# Redesigning a nanobody against an archaeal phosphoesterase

The starting design was a 120-residue nanobody directed at a phosphoesterase, or possibly one domain of it, from unclassified Candidatus Altiarchaeales. All structures and binding effects described here are computed estimates that only experiments could confirm.

Target sequence: MTKIGIISDTHIPTAAEEIPEPVLDEFSNVDEILHAGDFVSIEVLNILRDIAPTTGVKGNMDLFEVKMPAYRELKIGDLKIGLIHNAGSYRENPVKNPLNLAKSKGVDVLVYGHTHARFMKKIDDILLLNPGSPTSADSMGFMTAEICGKEIKVNIFEI

Starting nanobody: QVQLQESGGGLVQAGGSLRLSCAASGRTDDLAAMAWFRQTPGKEREFVAAIDWSDGSTLYADSVKGRLTISRGNAKNTVSLQMNVLKPDDTAVYYCAARVISGYDADDYWGQGTQVTVSS

This is the structural model for those sequences.
Amino acid sequence: MTKIGIISDTHIPTAAEEIPEPVLDEFSNVDEILHAGDFVSIEVLNILRDIAPTTGVKGNMDLFEVKMPAYRELKIGDLKIGLIHNAGSYRENPVKNPLNLAKSKGVDVLVYGHTHARFMKKIDDILLLNPGSPTSADSMGFMTAEICGKEIKVNIFEI
Amino acid sequence: QVQLQESGGGLVQAGGSLRLSCAASGRTDDLAAMAWFRQTPGKEREFVAAIDWSDGSTLYADSVKGRLTISRGNAKNTVSLQMNVLKPDDTAVYYCAARVISGYDADDYWGQGTQVTVSS
Repeated sequence: MTKIGIISDTHIPTAAEEIPEPVLDEFSNVDEILHAGDFVSIEVLNILRDIAPTTGVKGNMDLFEVKMPAYRELKIGDLKIGLIHNAGSYRENPVKNPLNLAKSKGVDVLVYGHTHARFMKKIDDILLLNPGSPTSADSMGFMTAEICGKEIKVNIFEI
Repeated sequence: QVQLQESGGGLVQAGGSLRLSCAASGRTDDLAAMAWFRQTPGKEREFVAAIDWSDGSTLYADSVKGRLTISRGNAKNTVSLQMNVLKPDDTAVYYCAARVISGYDADDYWGQGTQVTVSS
């Protein structure tokens, strides 16, 4: 079983000065951390990497001394996980563009951010996960997940 | 592939105002954000403000909150920085930046900079 932390749109130091303590508490026991972009400072990445191996992607607002790709794929257990910041427009249909992107990449799970709006839905055996923002959203939050083989259990945390 | 042109810099007295503008041209279809940075001699380039091109949300450095305002300009693919209650410490070269995110790639583009000088 692999436990992962899932976070996005931290916007530090621009929206908040520090990573919220509940994030640090829950991530203290994870095996890996996924950050879907808009850190925005390299210090956020460094802090998370001191806790656990951290995979990040470049968001729209990230400040950039550090090169990061716009999209990454990981295999955790038997799941192929895509990580991207902006999965397309959500205003009219929050599912359509993320689902099409996940299908085009051939992933089992797509983790994304950008909207600052928490979203979780499973469609056509694809799990769409947006943890929202722990610092800069109407409903501040983050996620963890437990993966065993092809099974995944998502835990949602509100701040 | 994206060109940025800043304008509006110049000399202003302390307490005064300036409005900077930046226009992006070229391959702008996947424009993700535009931003302003500034740099004084002997120091690192410093973030000032950014605007997300898809939803219009803004971010500001603490040092400029309440005095500087970033917004989309009147012309297509244009960003503005309204600078009020200027101080001598605001003297710097102001750089426009644009981020394009396409597929697997994220690229940042920079303008040549425009000088802002605030005299006492």

Residues are numbered sequentially along each chain, not by an antibody scheme. The nanobody sat mainly on the target loop from Lys58 to Phe64. All three of its binding loops, the CDRs, reached the target's Asn60, through Ala32 in CDR1, Asp52 in CDR2, and Arg99 and Ile101 in CDR3. Elsewhere in CDR3, Asp108 formed a salt bridge with the target's Lys58, and Tyr104 lay against the target's Tyr71 and Lys105.

Each step made one change to the template, meaning the best design so far, and was judged against it.

## Step 1

The first change was alanine 97 to phenylalanine, in CDR3, where the alanine had no steady contact with the target. Predicted binding was stronger, and this design became the template. The new ring packed against the target's Leu63, probably covering a hydrophobic surface that a methyl group could not reach.

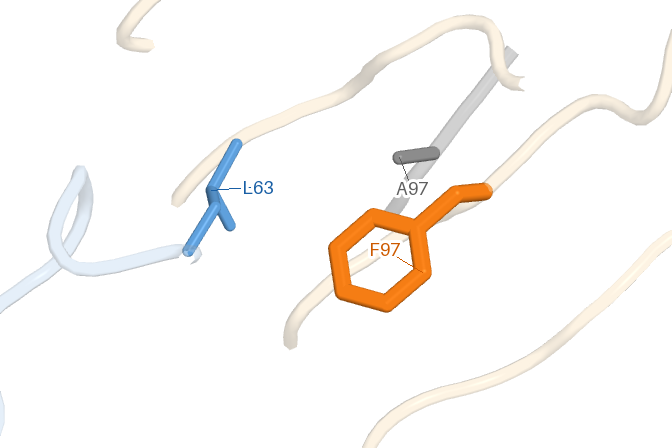
Alanine 97 (gray) to phenylalanine (orange), with the target's Leu63 (blue). Each close-up shows one of several predicted models, with close polar atoms joined by dashes; only those that persist from model to model count as bonds in the text.

## Step 2

In CDR2, leucine 59 to glycine removed a side chain that rested on the target's Thr14 and Val40. The modelled interface deteriorated, so leucine stayed. Glycine only grazed the target's Thr14 and Met61. Although the binder's Phe37 and Ala50 gained contacts with the target's Leu63 and Met61, respectively, these apparently did not make up for the lost packing.

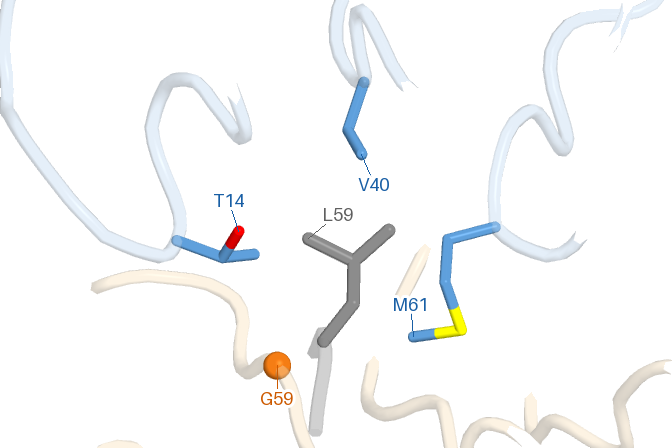
Leucine 59 to glycine, with the target's Thr14, Val40 and Met61.

## Step 3

Isoleucine 51 to threonine altered a CDR2 residue that only brushed the target's Met61. The change was predicted to be harmless but offered no gain, and it was not kept. Threonine made the same faint contact, suggesting that this side chain contributed little to the interface.

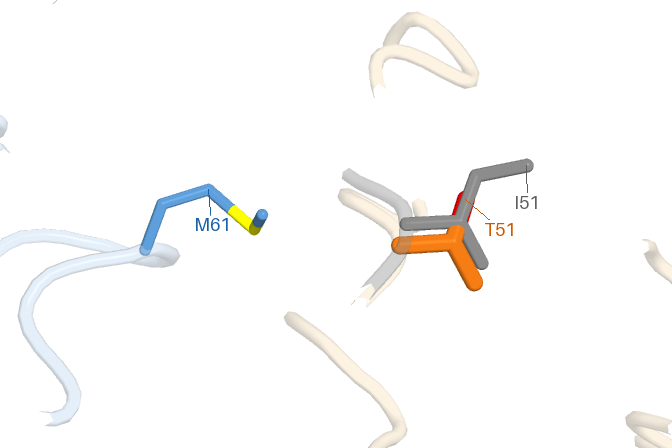
Isoleucine 51 to threonine, with the target's Met61.

## Step 4

Alanine 32 to tyrosine enlarged a CDR1 residue that lay against the target's Asn60. Predicted affinity was far lower, and the template kept its alanine. The variant could not be placed on the target with confidence, so its contacts are unknown. A bulky ring may simply have had no room beside the target loop.

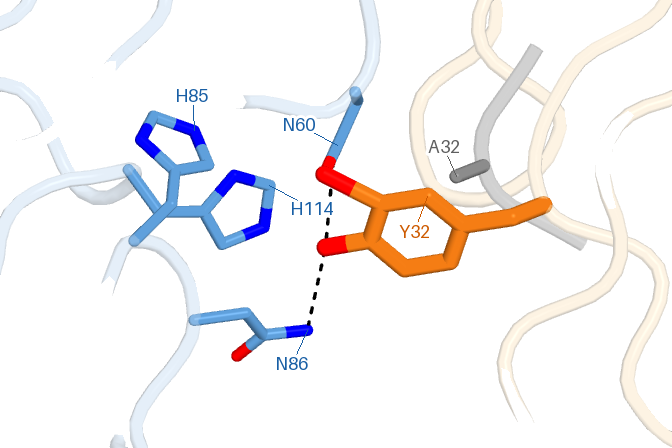
Alanine 32 to tyrosine, with the target's Asn60, His85, Asn86 and His114.

## Step 5

Leucine 59 to phenylalanine put a ring at the CDR2 position touching the target's Thr14 and Val40. Predicted binding was weaker, and the change was dropped. The ring met the target's Pro13 and Thr14 but no longer Val40. Since glycine had also lost that contact, leucine's branched shape probably suited this patch better than either alternative.

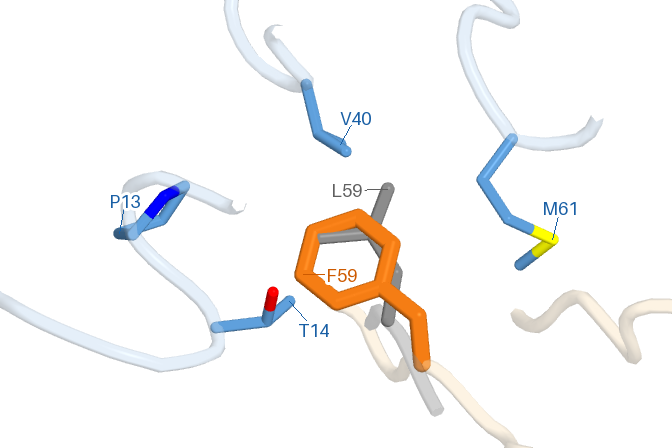
Leucine 59 to phenylalanine, with the target's Pro13, Thr14, Val40 and Met61.

## Step 6

Aspartate 52 to asparagine neutralized a CDR2 residue that packed against the target's Met61, close to its negatively charged Asp38. The modelled interface improved, and the change entered the template. Asparagine kept the packing and hydrogen-bonded to the target's Asn60, while the binder's Asp108 regained its salt bridge to the target's Lys58. The likely benefit was relief of charge repulsion with almost no difference in shape.

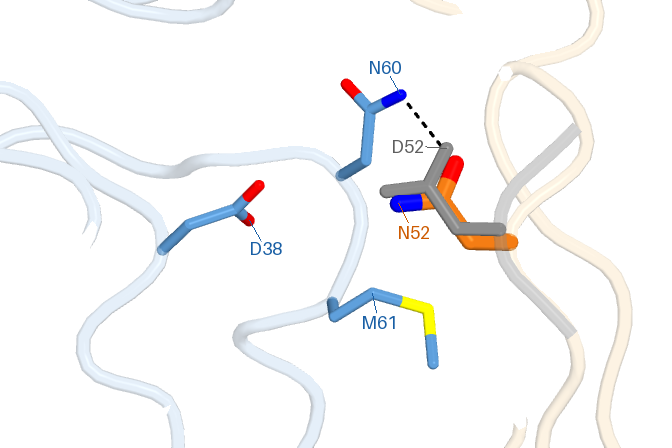
Aspartate 52 to asparagine, with the target's Asp38, Asn60 and Met61.

## Step 7

In the template, Tyr104 of CDR3 lay against the target's helical residues Leu101 and Lys105 and hydrogen-bonded to its Ser104. Changing tyrosine 104 to phenylalanine was predicted to be helpful, and it was carried forward. The hydrogen bond disappeared, but the ring now contacted the target's Tyr71 and Ile84 as well as Leu101 and Lys105. Without its hydroxyl, it could probably settle further into this largely hydrophobic pocket.

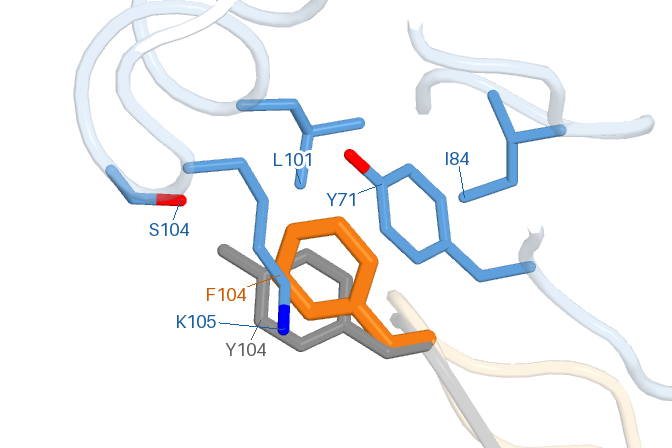
Tyrosine 104 to phenylalanine, with the target's Tyr71, Ile84, Leu101, Ser104 and Lys105.

## Step 8

Phenylalanine 104 to glutamate placed a charge where the ring met the target's Tyr71, Ile84, Leu101 and Lys105. Predicted affinity was lower, so phenylalanine remained. Glutamate formed a salt bridge with the target's Lys105 and still touched Tyr71, but lost Ile84 and Leu101. The ion pair seems to have been worth less than the hydrophobic packing it replaced.

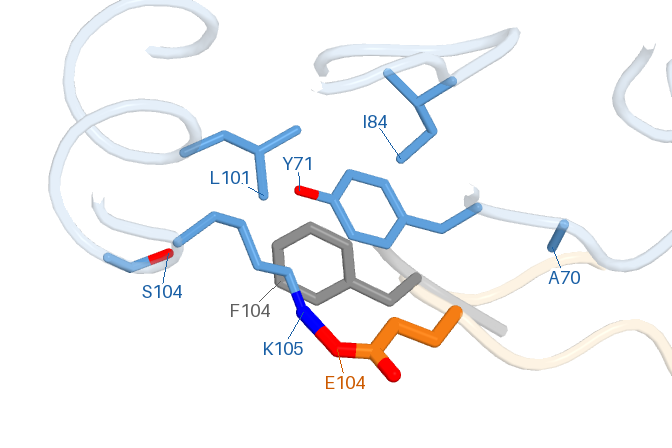
Phenylalanine 104 to glutamate, with the target's Ala70, Tyr71, Ile84, Leu101, Ser104 and Lys105.

## Step 9

Alanine 32 to glycine trimmed a CDR1 residue that touched the target's Asn60 and hydrogen-bonded to it through the backbone. Predicted binding was stronger, making this the new template. Glycine itself hardly met the target's Asn60, and the binder's Asn52 lost its hydrogen bond to that residue. However, the binder's Ala33 now packed against it, and the binder's Ile101 gained contact with the target's Lys58 and a backbone hydrogen bond to its Asn86. Removing the methyl group may have let the neighboring residues sit closer.

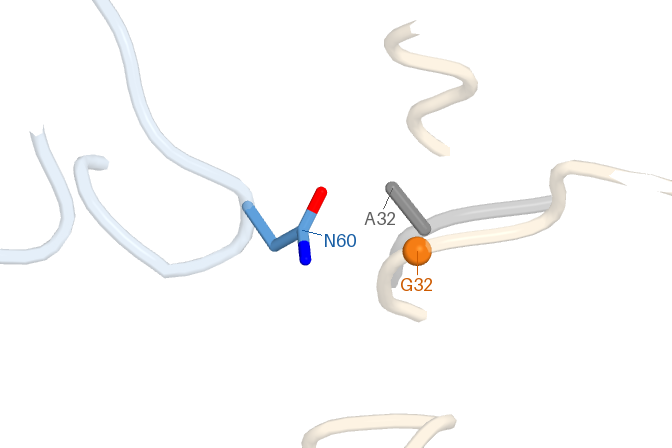
Alanine 32 to glycine, with the target's Asn60.

## Step 10

Arginine 99 to glutamine, in CDR3, removed a positive charge near the target's Lys58. The arginine packed against the target's Lys58 and Asn60 and hydrogen-bonded to the backbone of its Gly59 and Asp62. The modelled interface deteriorated sharply, and arginine was retained.

Glutamine made hydrogen bonds to the target's Lys58, Gly59 and Asn60, but not to Asp62, and the binder's Ala33, Phe47 and Ala50 all lost their packing. Arginine's long reach probably held the target loop in register, outweighing any repulsion.

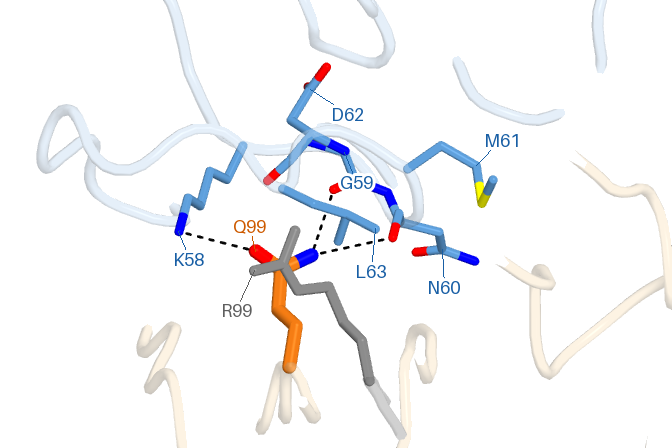
Arginine 99 to glutamine, with the target loop from Lys58 to Leu63.

## Step 11

Glycine 32 to methionine added a flexible side chain where CDR1 just skimmed the target's Asn60. The change was predicted to be very harmful and was discarded. Methionine packed against the target's Asn60, and the binder's Asn52 and Ser54 hydrogen-bonded to it. Yet the binder's Ala33 lost contact with that residue, and its Ile101 came away from the target's Lys58 and Gly59. As with tyrosine, bulk here likely obstructed a close fit.

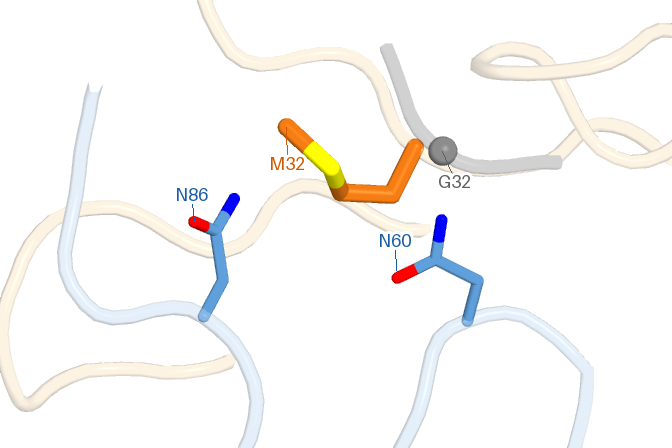
Glycine 32 to methionine, with the target's Asn60 and Asn86.

## Step 12

Serine 57 to proline affected a CDR2 residue in only faint contact with the target's Met61. Predicted affinity was essentially unchanged, and the template stayed as it was. Proline lightly touched the target's Thr14 and Met61, consistent with a tolerant position at the rim.

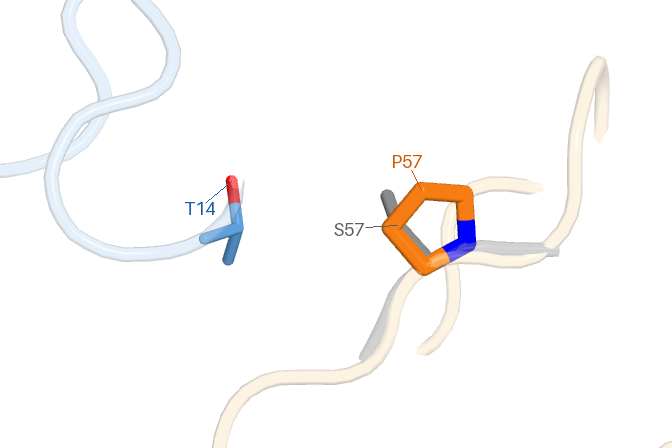
Serine 57 to proline, with the target's Thr14.

## Step 13

Phenylalanine 104 to isoleucine put a branched hydrophobic residue into the target pocket formed by Tyr71, Ile84, Leu101 and Lys105. Predicted binding was much weaker, so the ring was kept. Like glutamate, isoleucine reached only the target's Tyr71 and Lys105. The binder's Ile101 and Gly103 also lost their backbone hydrogen bonds to the target's Asn86. Hydrophobicity alone appeared insufficient: the ring probably both filled the pocket and positioned CDR3.

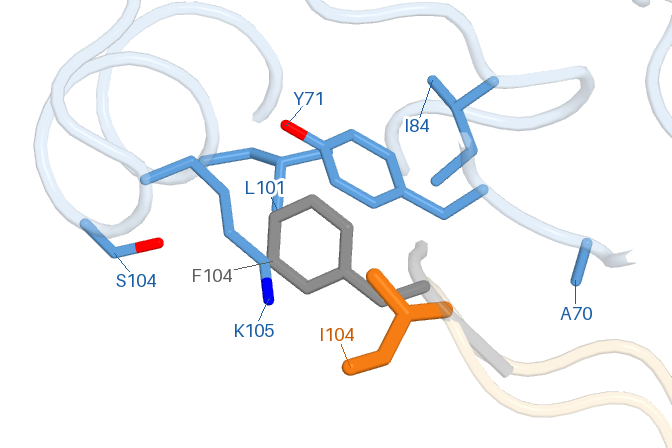
Phenylalanine 104 to isoleucine, with the target's Ala70, Tyr71, Ile84, Leu101, Ser104 and Lys105.

## Step 14

Isoleucine 101 to leucine moved the branch point of a CDR3 residue that lay along the target's Lys58, Gly59 and Asn60, with a backbone hydrogen bond to its Asn86. Predicted affinity fell steeply, and the change was rejected. Leucine kept only the contacts with the target's Gly59 and Asn60. The binder's Gly103 also lost its bond to the target's Asn86, and its Ala33 and Leu59 lost packing. Branching next to the backbone may have helped hold CDR3 in shape.

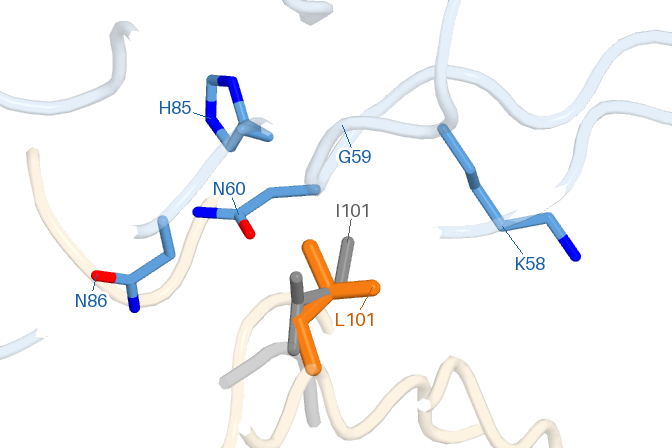
Isoleucine 101 to leucine, with the target's Lys58, Gly59, Asn60, His85 and Asn86.

## Step 15

Aspartate 108 to isoleucine replaced the CDR3 residue that formed the salt bridge with the target's Lys58. This was predicted to be severely harmful, and aspartate stayed. No reliable binding arrangement emerged, so the cause is uncertain. One possibility is that the target's Lys58 needed a counter-charge, especially with the binder's Arg99 so close.

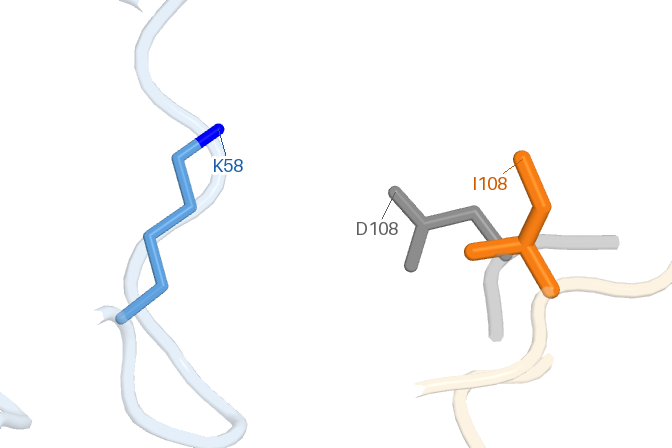
Aspartate 108 to isoleucine, with the target's Lys58.

## Step 16

Asparagine 52 to threonine exchanged one neutral polar residue for another where CDR2 rested on the target's Met61. The modelled interface deteriorated, and asparagine was retained. Threonine still packed against the target's Met61, and the binder's Ala33 joined it, so the contacts do not explain the decline.

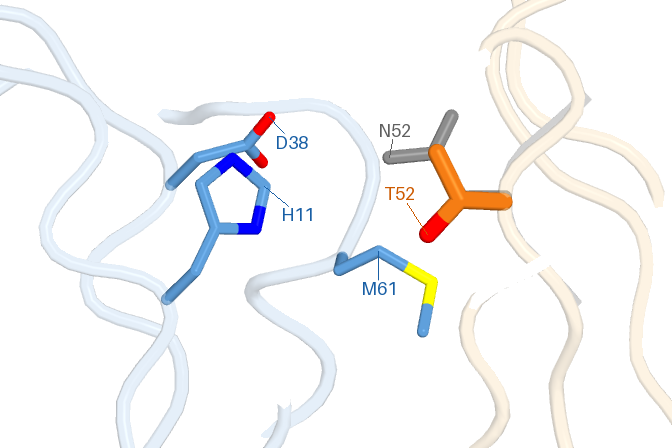
Asparagine 52 to threonine, with the target's His11, Asp38 and Met61.

## Step 17

Alanine 50 to glutamine lengthened a CDR2 residue that sat against the target's Met61. Predicted binding was far weaker, and the template was left unchanged. The model could not settle on a trustworthy complex. A longer polar side chain was plausibly too large for this hydrophobic spot.

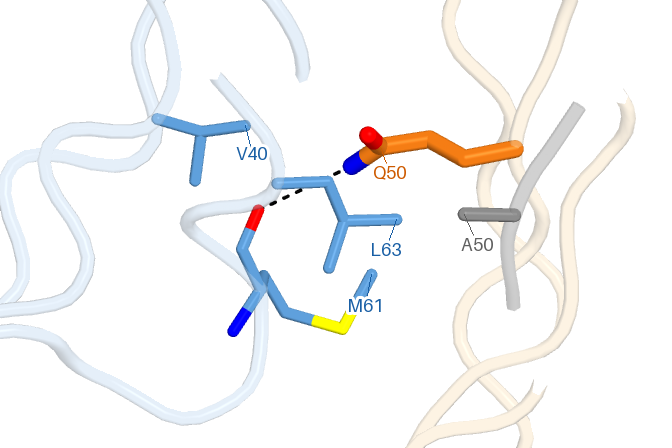
Alanine 50 to glutamine, with the target's Val40, Met61 and Leu63.

## The final design

The best design was the template from step 9. It carried alanine 97 to phenylalanine, aspartate 52 to asparagine, tyrosine 104 to phenylalanine and alanine 32 to glycine. Its predicted binding was much stronger than that of the starting design, and its interface was modelled with confidence.

Final nanobody: QVQLQESGGGLVQAGGSLRLSCAASGRTDDLGAMAWFRQTPGKEREFVAAINWSDGSTLYADSVKGRLTISRGNAKNTVSLQMNVLKPDDTAVYYCFARVISGFDADDYWGQGTQVTVSS

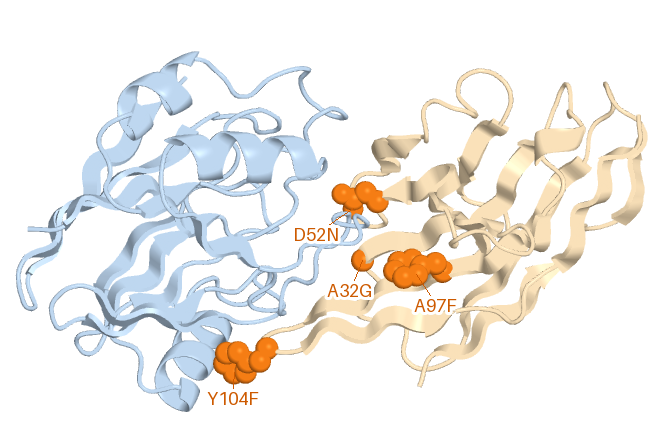
The final complex, with the target in pale blue, the binder in pale orange and the side chains that differ from the start as orange spheres.

## What this target wants from a binder

The predictions favored a close fit around the target's Lys58 to Leu63 loop, carried largely by CDR3. On the binder, that meant Arg99 to hydrogen-bond to the loop's backbone, Ile101 to lie along it, and Asp108 to pair with the target's Lys58. The backbone of the binder's Ile101 and Gly103 secured the target's Asn86.

Hydrophobic patches favored particular shapes: phenylalanine at binder position 104 for the pocket lined by the target's Tyr71, Ile84, Leu101 and Lys105, phenylalanine at 97 for its Leu63, and leucine at 59 for its Thr14 and Val40. Tight spots favored glycine at binder position 32 and alanine at 50, while neutral asparagine did best at 52. Binder positions 51 and 57 tolerated the changes tried.

The predictions argued against bulk at binder positions 32 and 50, a negative charge beside the target's Asp38, and trading the ring at 104 for a salt bridge or a smaller hydrophobic residue. They also cautioned against replacing the binder's Arg99, Ile101 or Asp108, even by a swap as mild as isoleucine to leucine.